Student: An arginine at the start of a helix, just past a glycine-rich loop, stands out on our target, acylphosphatase from Aminobacterium colombiense. The binder is an 85-residue minibinder.

The target sequence is: MKKQVRVLITGHVQGIGFRTSVRRAARRLHVTGWVKNNIDGSVEALFQGELTDVNSLLEWCEKGPFLSCVENVESIWQPLLKEFEDFSIHFE

The starting binder is: MTELQRRYEALVERYGGDGSGPPPEVPEEFQLEVKERYLERFPGLSLQEESDFMDMFLLATEATDDEAREERILEEMFEVVEELQ

Tutor: That is target Arg19, and the binder's third helix lies beside it and the loop from Gln14 to Gly17. All the complexes here are models, so structures and binding outcomes are predicted, not measured. Each round mutates the baseline, the best binder so far, and is compared with it.

Student: We begin with Glu70Arg, in the binder's fourth helix, where the glutamate has no steady contact with the target. Does predicted binding go down?

Tutor: No, it goes up, and this becomes the baseline. The arginine makes no steady contact either, so the interface doesn't explain the gain. Reversing a charge on this acidic binder may help indirectly.

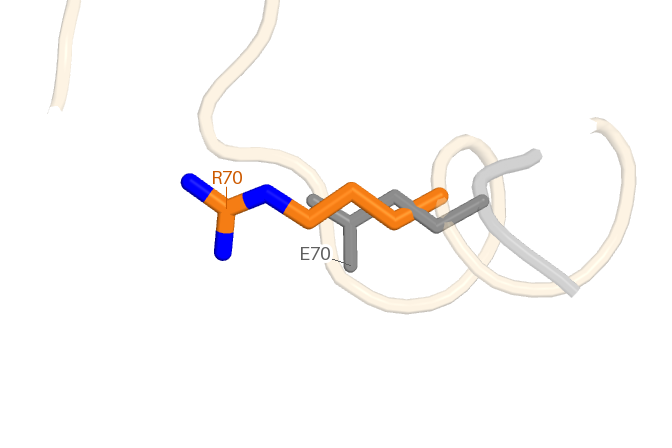
Glu70Arg has no target residue near enough to draw; close-ups show old side chains in gray, new ones in orange and target residues in blue. Here and below, any dashes link polar atoms that lie close in one sampled model; some don't hold up in repeat predictions, and the text doesn't count them.

Student: Glu50, in the third helix, rests against target Gly15. Say what Glu50Tyr does to the modeled interaction.

Tutor: It loosens it greatly, so Glu50 stays. Tyrosine only grazes Gly15, and binder Lys35 loses its hydrogen bond to that glycine's backbone. Contacts gained elsewhere don't compensate. The glutamate may help position the lysine against the loop.

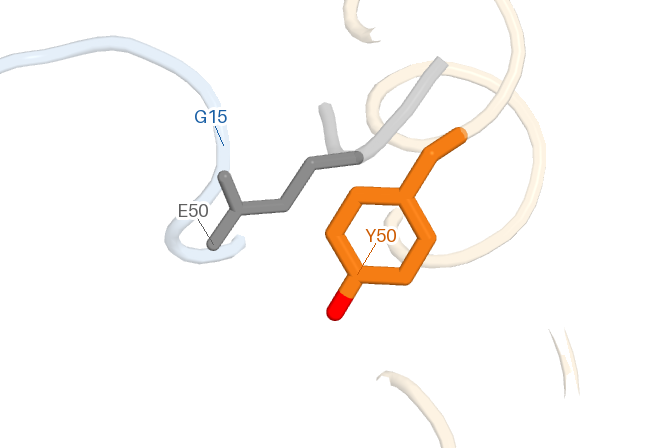
Glu50Tyr is shown with target Gly15.

Student: Next come Val26Ile, at a loop position with no steady target contact, and Met56Tyr, where the third helix meets target Phe91. Do they weaken predicted binding?

Tutor: No, they strengthen it, and both join the baseline. Ile26 stays off the target, Tyr56 lies against Phe91, and binder Leu59 picks up contact with that ring too. An aromatic partner plausibly suits Phe91, but neither mutation can take the credit alone.

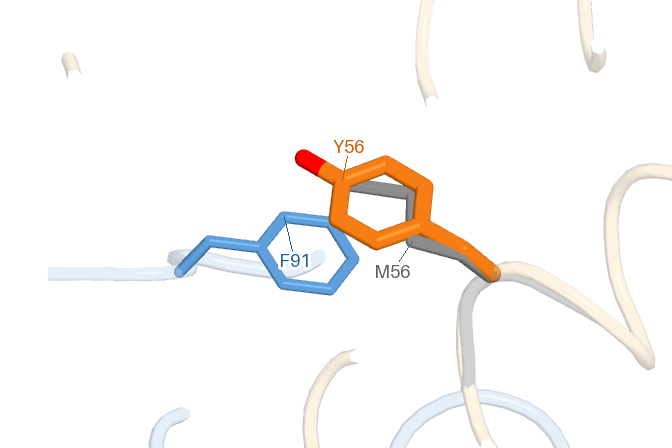
Met56Tyr is shown with target Phe91.

Student: Glu28, in the second helix, touches target Phe66. After Glu28Ile, does computed binding fall?

Tutor: Yes, steeply, and the glutamate stays. Isoleucine reaches both Phe66 and Leu67 on the target, which looks like a good hydrophobic match, so the contacts don't explain the loss. Perhaps the acidic group matters here.

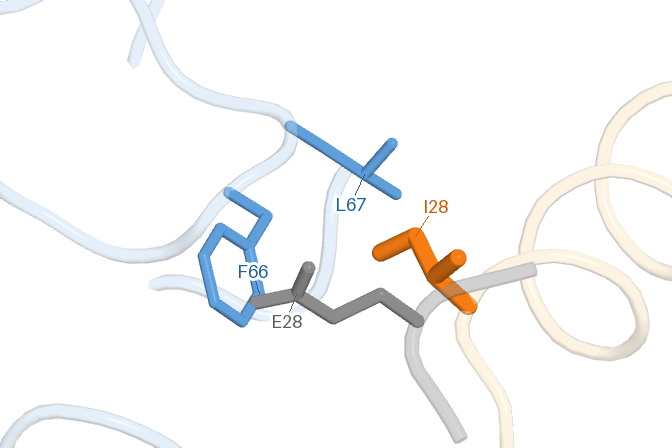
Glu28Ile is shown with target Phe66 and Leu67.

Student: Tyr56 sits against target Phe91. What does Tyr56His do to the predicted interaction?

Tutor: Nothing notable; it holds, and the baseline keeps tyrosine. Histidine still meets Phe91, while binder Gln48 gains hydrogen bonds to target Gln14 and the Asn38 backbone. Either flat ring seems to serve.

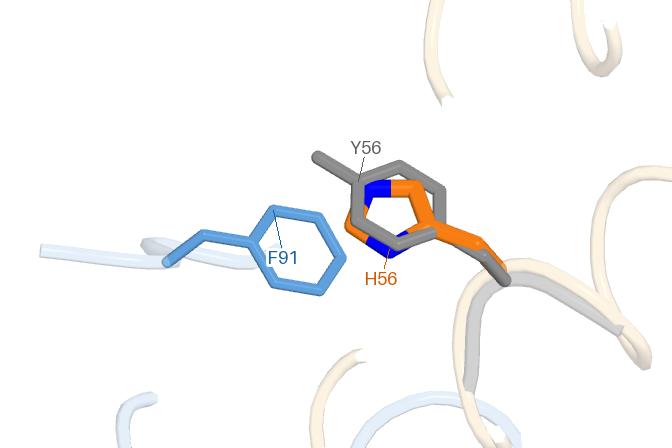
Tyr56His is shown with target Phe91.

Student: Now Glu28Phe, beside target Phe66, comes with Asp55Trp. Asp55, in the third helix, forms a salt bridge with target Arg19, hydrogen-bonds to the Arg19 and Thr20 backbone and the Thr20 side chain, and touches Gly17 and Phe91. Does the pair weaken modeled binding?

Tutor: Yes, severely, and both are dropped. The model finds no reliable placement for the binder, so new contacts can't be read. Tryptophan cannot replace a carboxylate that accepts hydrogen bonds from the start of a helix, but removing the acid at position 28 may also contribute.

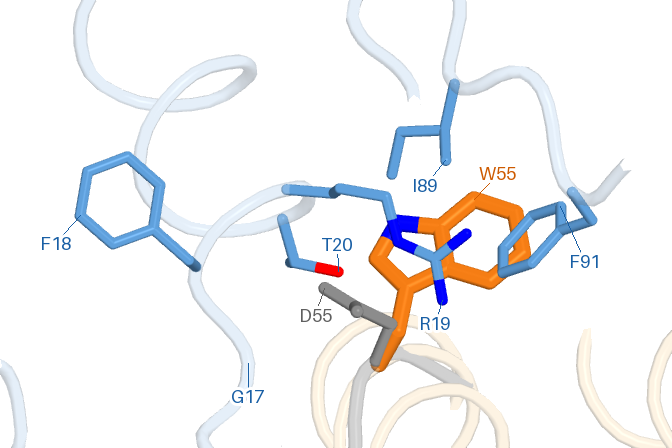
Asp55Trp, laid onto the earlier design's pose, is shown with target Gly17, Phe18, Arg19, Thr20, Ile89 and Phe91.

Student: Leu47, in the third helix, leans on target Gln14. With Leu47Gln, does predicted binding drop?

Tutor: Yes, a long way, so leucine stays. Glutamine hardly reaches Gln14, and binder Lys35 and Met54 both lose contact with target Ile16. Leucine's nonpolar bulk probably helps seat this end of the helix on the loop.

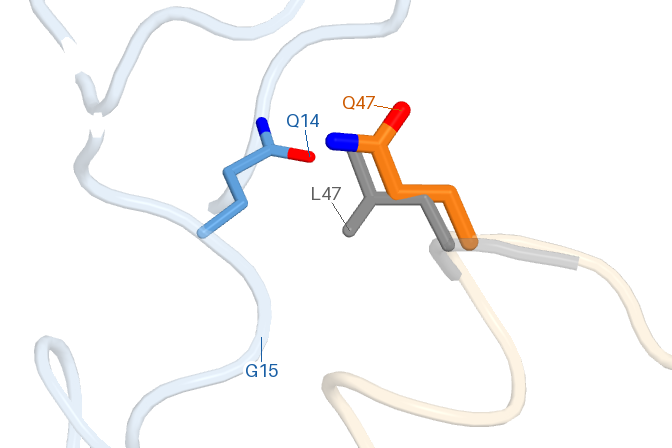
Leu47Gln is shown with target Gln14 and Gly15.

Student: Gly21 is in a binder loop, without steady target contact. Say what Gly21Ala does to the computed interaction.

Tutor: It tightens it, and alanine enters the baseline. It has no steady contact either, so any explanation is indirect. Alanine allows fewer backbone conformations than glycine and might steady the loop.

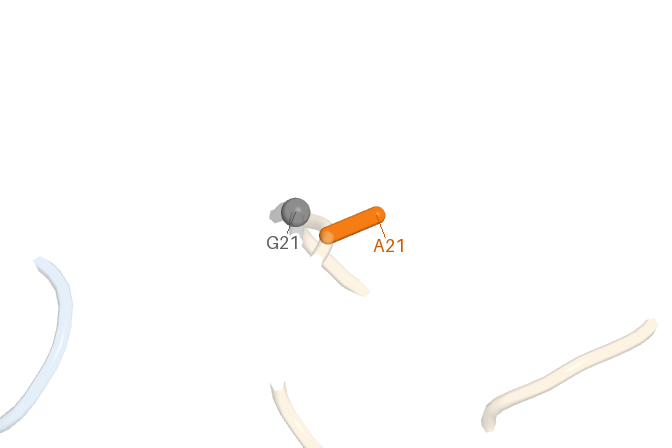
Gly21Ala is shown with no target residue close enough to draw.

Student: Back to Glu50, against target Gly15. Does Glu50Arg weaken predicted binding?

Tutor: Yes, it does, though less than tyrosine, and it is discarded. Arginine only brushes Gly15, and binder Lys35 again loses its bond to that backbone. Binder Pro23 gains a backbone hydrogen bond to target Arg24 while Leu58 loses one. Both replacements fit the idea that Glu50 supports Lys35.

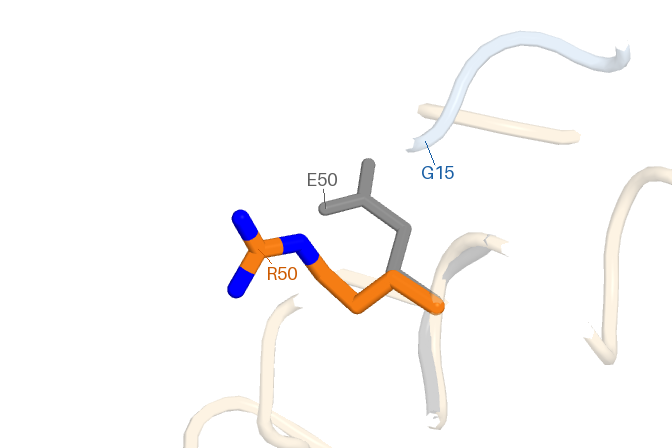
Glu50Arg is shown with target Gly15.

Student: Lys35 itself, in the second helix, hydrogen-bonds to the target's Gly15 backbone and touches Ile16. After Lys35Tyr, does modeled binding go down?

Tutor: Yes, sharply, so lysine remains. Tyrosine contacts target Ile16 and Leu67, but the hydrogen bond is gone, and binder Glu50 leaves Gly15. Extra hydrophobic contact apparently can't replace a flexible amine reaching a backbone carbonyl.

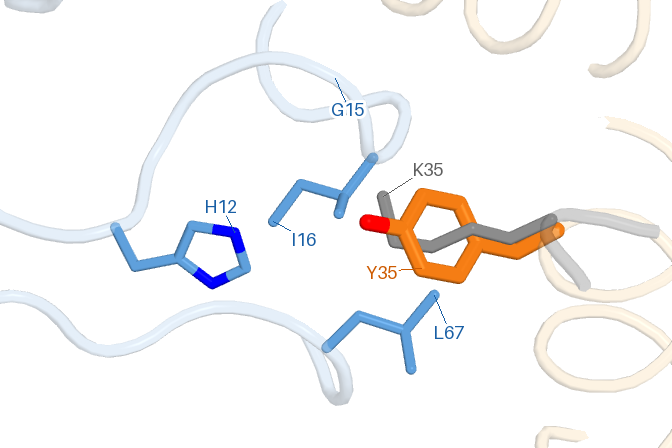
Lys35Tyr is shown with target His12, Gly15, Ile16 and Leu67.

Student: Now we have Pro24Arg, Glu28Asp and Arg72Glu together. The binder's loop proline skims target Arg24, Glu28 touches target Phe66, and Arg72, in the fourth helix, has no steady target contact. What happens to the predicted interaction?

Tutor: It tightens, and all three are carried forward. The new arginine still only skims target Arg24, Asp28 keeps Phe66, and Glu72 stays clear. Binder Gln31 gains a hydrogen bond to the target's Ile16 backbone, and Leu32 meets Phe66. Binder Glu62 loses its salt bridge with target Arg23 and settles against Arg24, while Leu59 leaves Ile89. The second helix may sit better, but no single mutation is isolated.

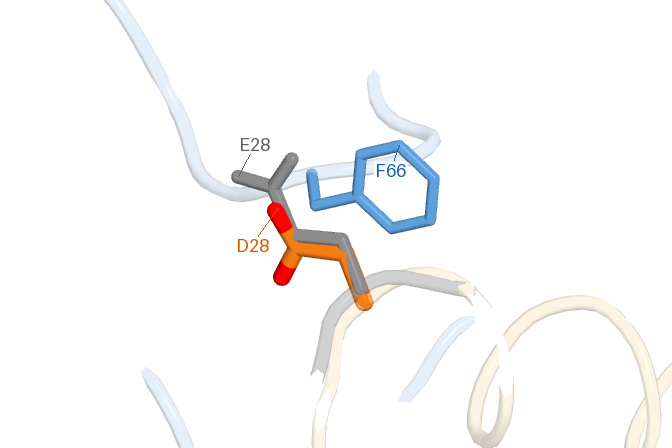
Glu28Asp is shown with target Phe66.

Student: Next are Pro23Ser, Ser51Asp and Tyr56Gln. Pro23, in a loop, rests on target Arg24; Ser51, in the third helix, hydrogen-bonds to target Asn37 and the Gly15 backbone; Tyr56 meets Phe91. Do these weaken computed binding?

Tutor: Yes, greatly, with no trustworthy pose, and none is kept. Aspartate can't donate a hydrogen bond as serine's hydroxyl does, which makes it a suspect, but the other mutations remove rings that contact the target and could share the blame.

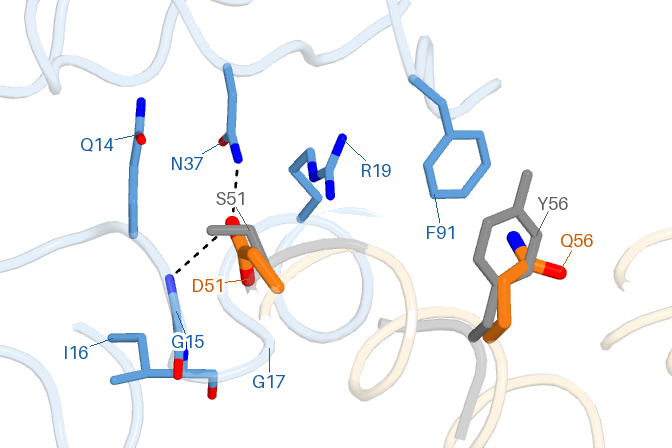
Ser51Asp and Tyr56Gln are shown with target Gln14, Gly15, Ile16, Gly17, Arg19, Asn37 and Phe91.

Student: Take Lys35Tyr, Met54Leu and Tyr56Gln. Lys35 bonds to target Gly15 and touches Ile16, Met54 in the third helix covers both, and Tyr56 lies on Phe91. Does predicted binding fall?

Tutor: Yes, heavily, and the baseline stands. The binder's placement is too uncertain to describe contacts. Lys35Tyr was costly alone and may be enough to explain this, so we learn little about the other two.

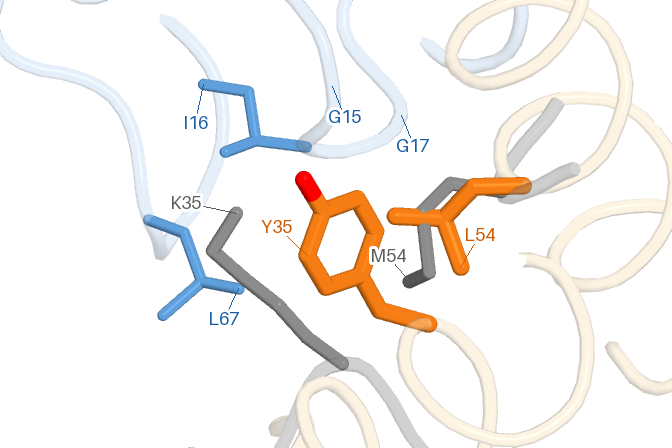
Met54Leu and Lys35Tyr are shown with target Gly15, Ile16, Gly17 and Leu67.

Student: Tyr56 touches target Phe91, and Glu62, in the loop after the third helix, lies along target Arg24 and forms a salt bridge with it. Say what Tyr56Lys with Glu62Asp does to the modeled interaction.

Tutor: It loosens it greatly, and neither is kept. Lys56 still meets Phe91, and Asp62 keeps the salt bridge but no longer lies along the arginine. Binder Leu32 loses target Phe66, though Asp52 and Leu59 gain contacts. The shorter acid, or a positive charge replacing the ring on this arginine-rich face, could be responsible.

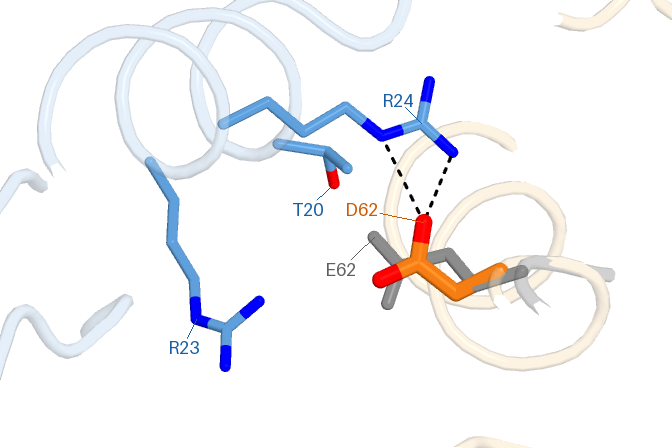
Glu62Asp is shown with target Thr20, Arg23 and Arg24.

Student: Gln5, in the first helix, just brushes target Phe91 and Glu92, and Glu25, in a loop, grazes target Arg24 and Arg28. Do Gln5Lys and Glu25Gln weaken predicted binding?

Tutor: Yes, they do, so both are left out. Lys5 remains marginal, while Gln25 rests on target Arg24. Binder Leu58 loses its backbone bond to that arginine and Met54 loses target Ile16, although Leu59 and Glu62 gain contacts with target Arg23. Removing an acid near the arginines may hurt, but the two effects can't be separated.

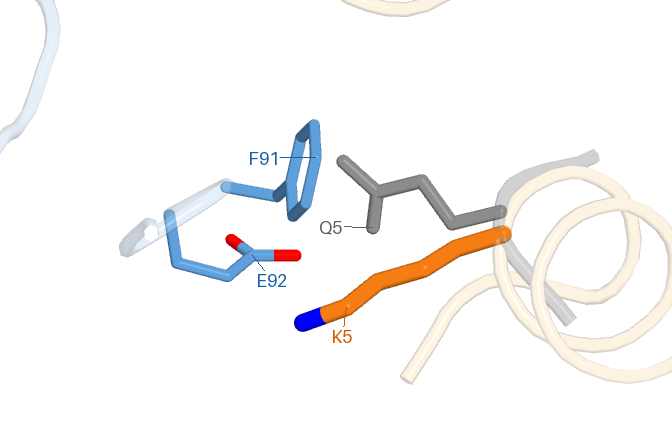
Gln5Lys is shown with target Phe91 and Glu92.

Student: Asp55 holds its salt bridge and hydrogen bonds at target Arg19 and Thr20. After Asp55Glu, does computed binding go down?

Tutor: Yes, drastically, and no dependable pose emerges, so aspartate stays. The charge is unchanged and the side chain is just one methylene longer. This suggests the site needs the carboxylate at a precise distance from the binder's backbone.

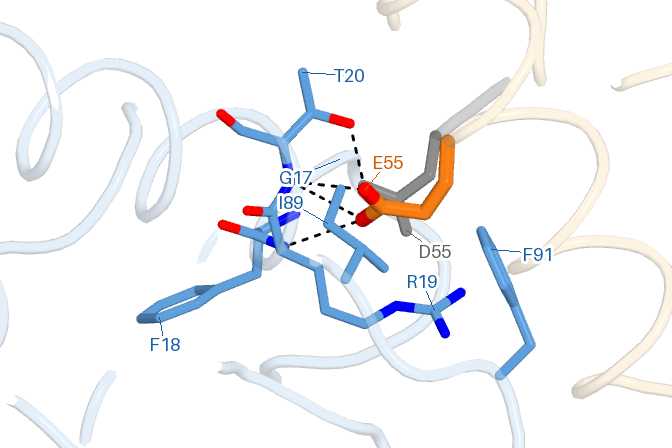
Asp55Glu is shown with target Gly17, Phe18, Arg19, Thr20, Ile89 and Phe91.

Student: Leu47 contacts target Gln14. Leu58, further along the third helix, touches target Gly17 and Thr20, and its backbone hydrogen-bonds to Arg24. What do Leu47Tyr and Leu58Gln do to the predicted interaction?

Tutor: They loosen it greatly, leaving the pose uncertain, and both are rejected. Tyrosine may fit poorly at position 47, and glutamine reduces the nonpolar surface at 58. Either could account for the loss.

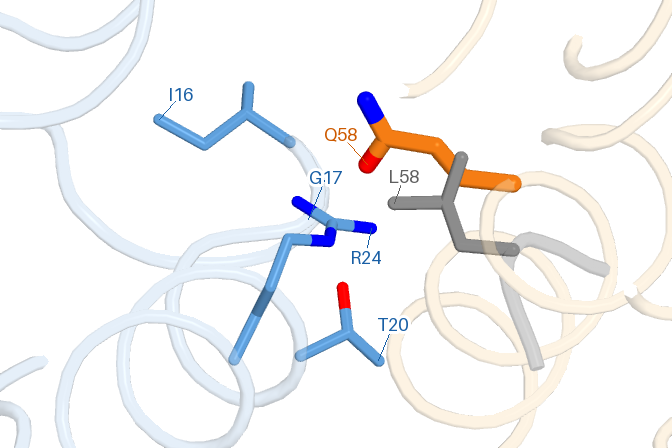
Leu58Gln is shown with target Ile16, Gly17, Thr20 and Arg24.

Student: Which design is best overall?

Tutor: The baseline carrying Gly21Ala, Pro24Arg, Val26Ile, Glu28Asp, Met56Tyr, Glu70Arg and Arg72Glu. Its predicted binding is far better than the starting design's, and its interface is modeled with confidence.

Its sequence is: MTELQRRYEALVERYGGDGSAPPREIPDEFQLEVKERYLERFPGLSLQEESDFMDYFLLATEATDDEARREEILEEMFEVVEELQ

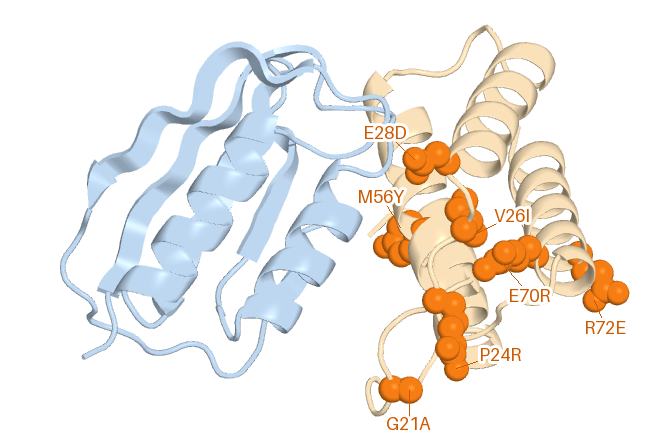
The final complex shows the target in pale blue and the binder in pale orange, with side chains that differ from the start as orange spheres.

Student: So what does this target want from a binder?

Tutor: The predictions favor an aspartate at binder position 55, meeting target Arg19 and Thr20, where even glutamate fares badly. Along the target's glycine-rich loop, they favor Lys35 bonding to the Gly15 backbone, Glu50 nearby and nonpolar Leu47 against Gln14. At target Phe91, tyrosine and histidine do about equally well in position 56. Beside target Phe66, the better designs keep an acid at 28.

Binder Ser51 bonds to target Gly15 and Asn37, Met54 and Leu58 cover the loop, and Glu62 pairs with Arg24. These look worth keeping, though they change only in combinations. Binder Asp52, pairing with Arg19, and Leu59, against Thr20 and Phe91, go untested.

The models argue against lengthening Asp55, replacing Glu50 with tyrosine or arginine, making Leu47 polar, or trading the charges at 28 and 35 for more hydrophobic contact. They favor preserving that central fit and exploring at its edges and beyond, where even positions without steady target contact can improve predicted binding.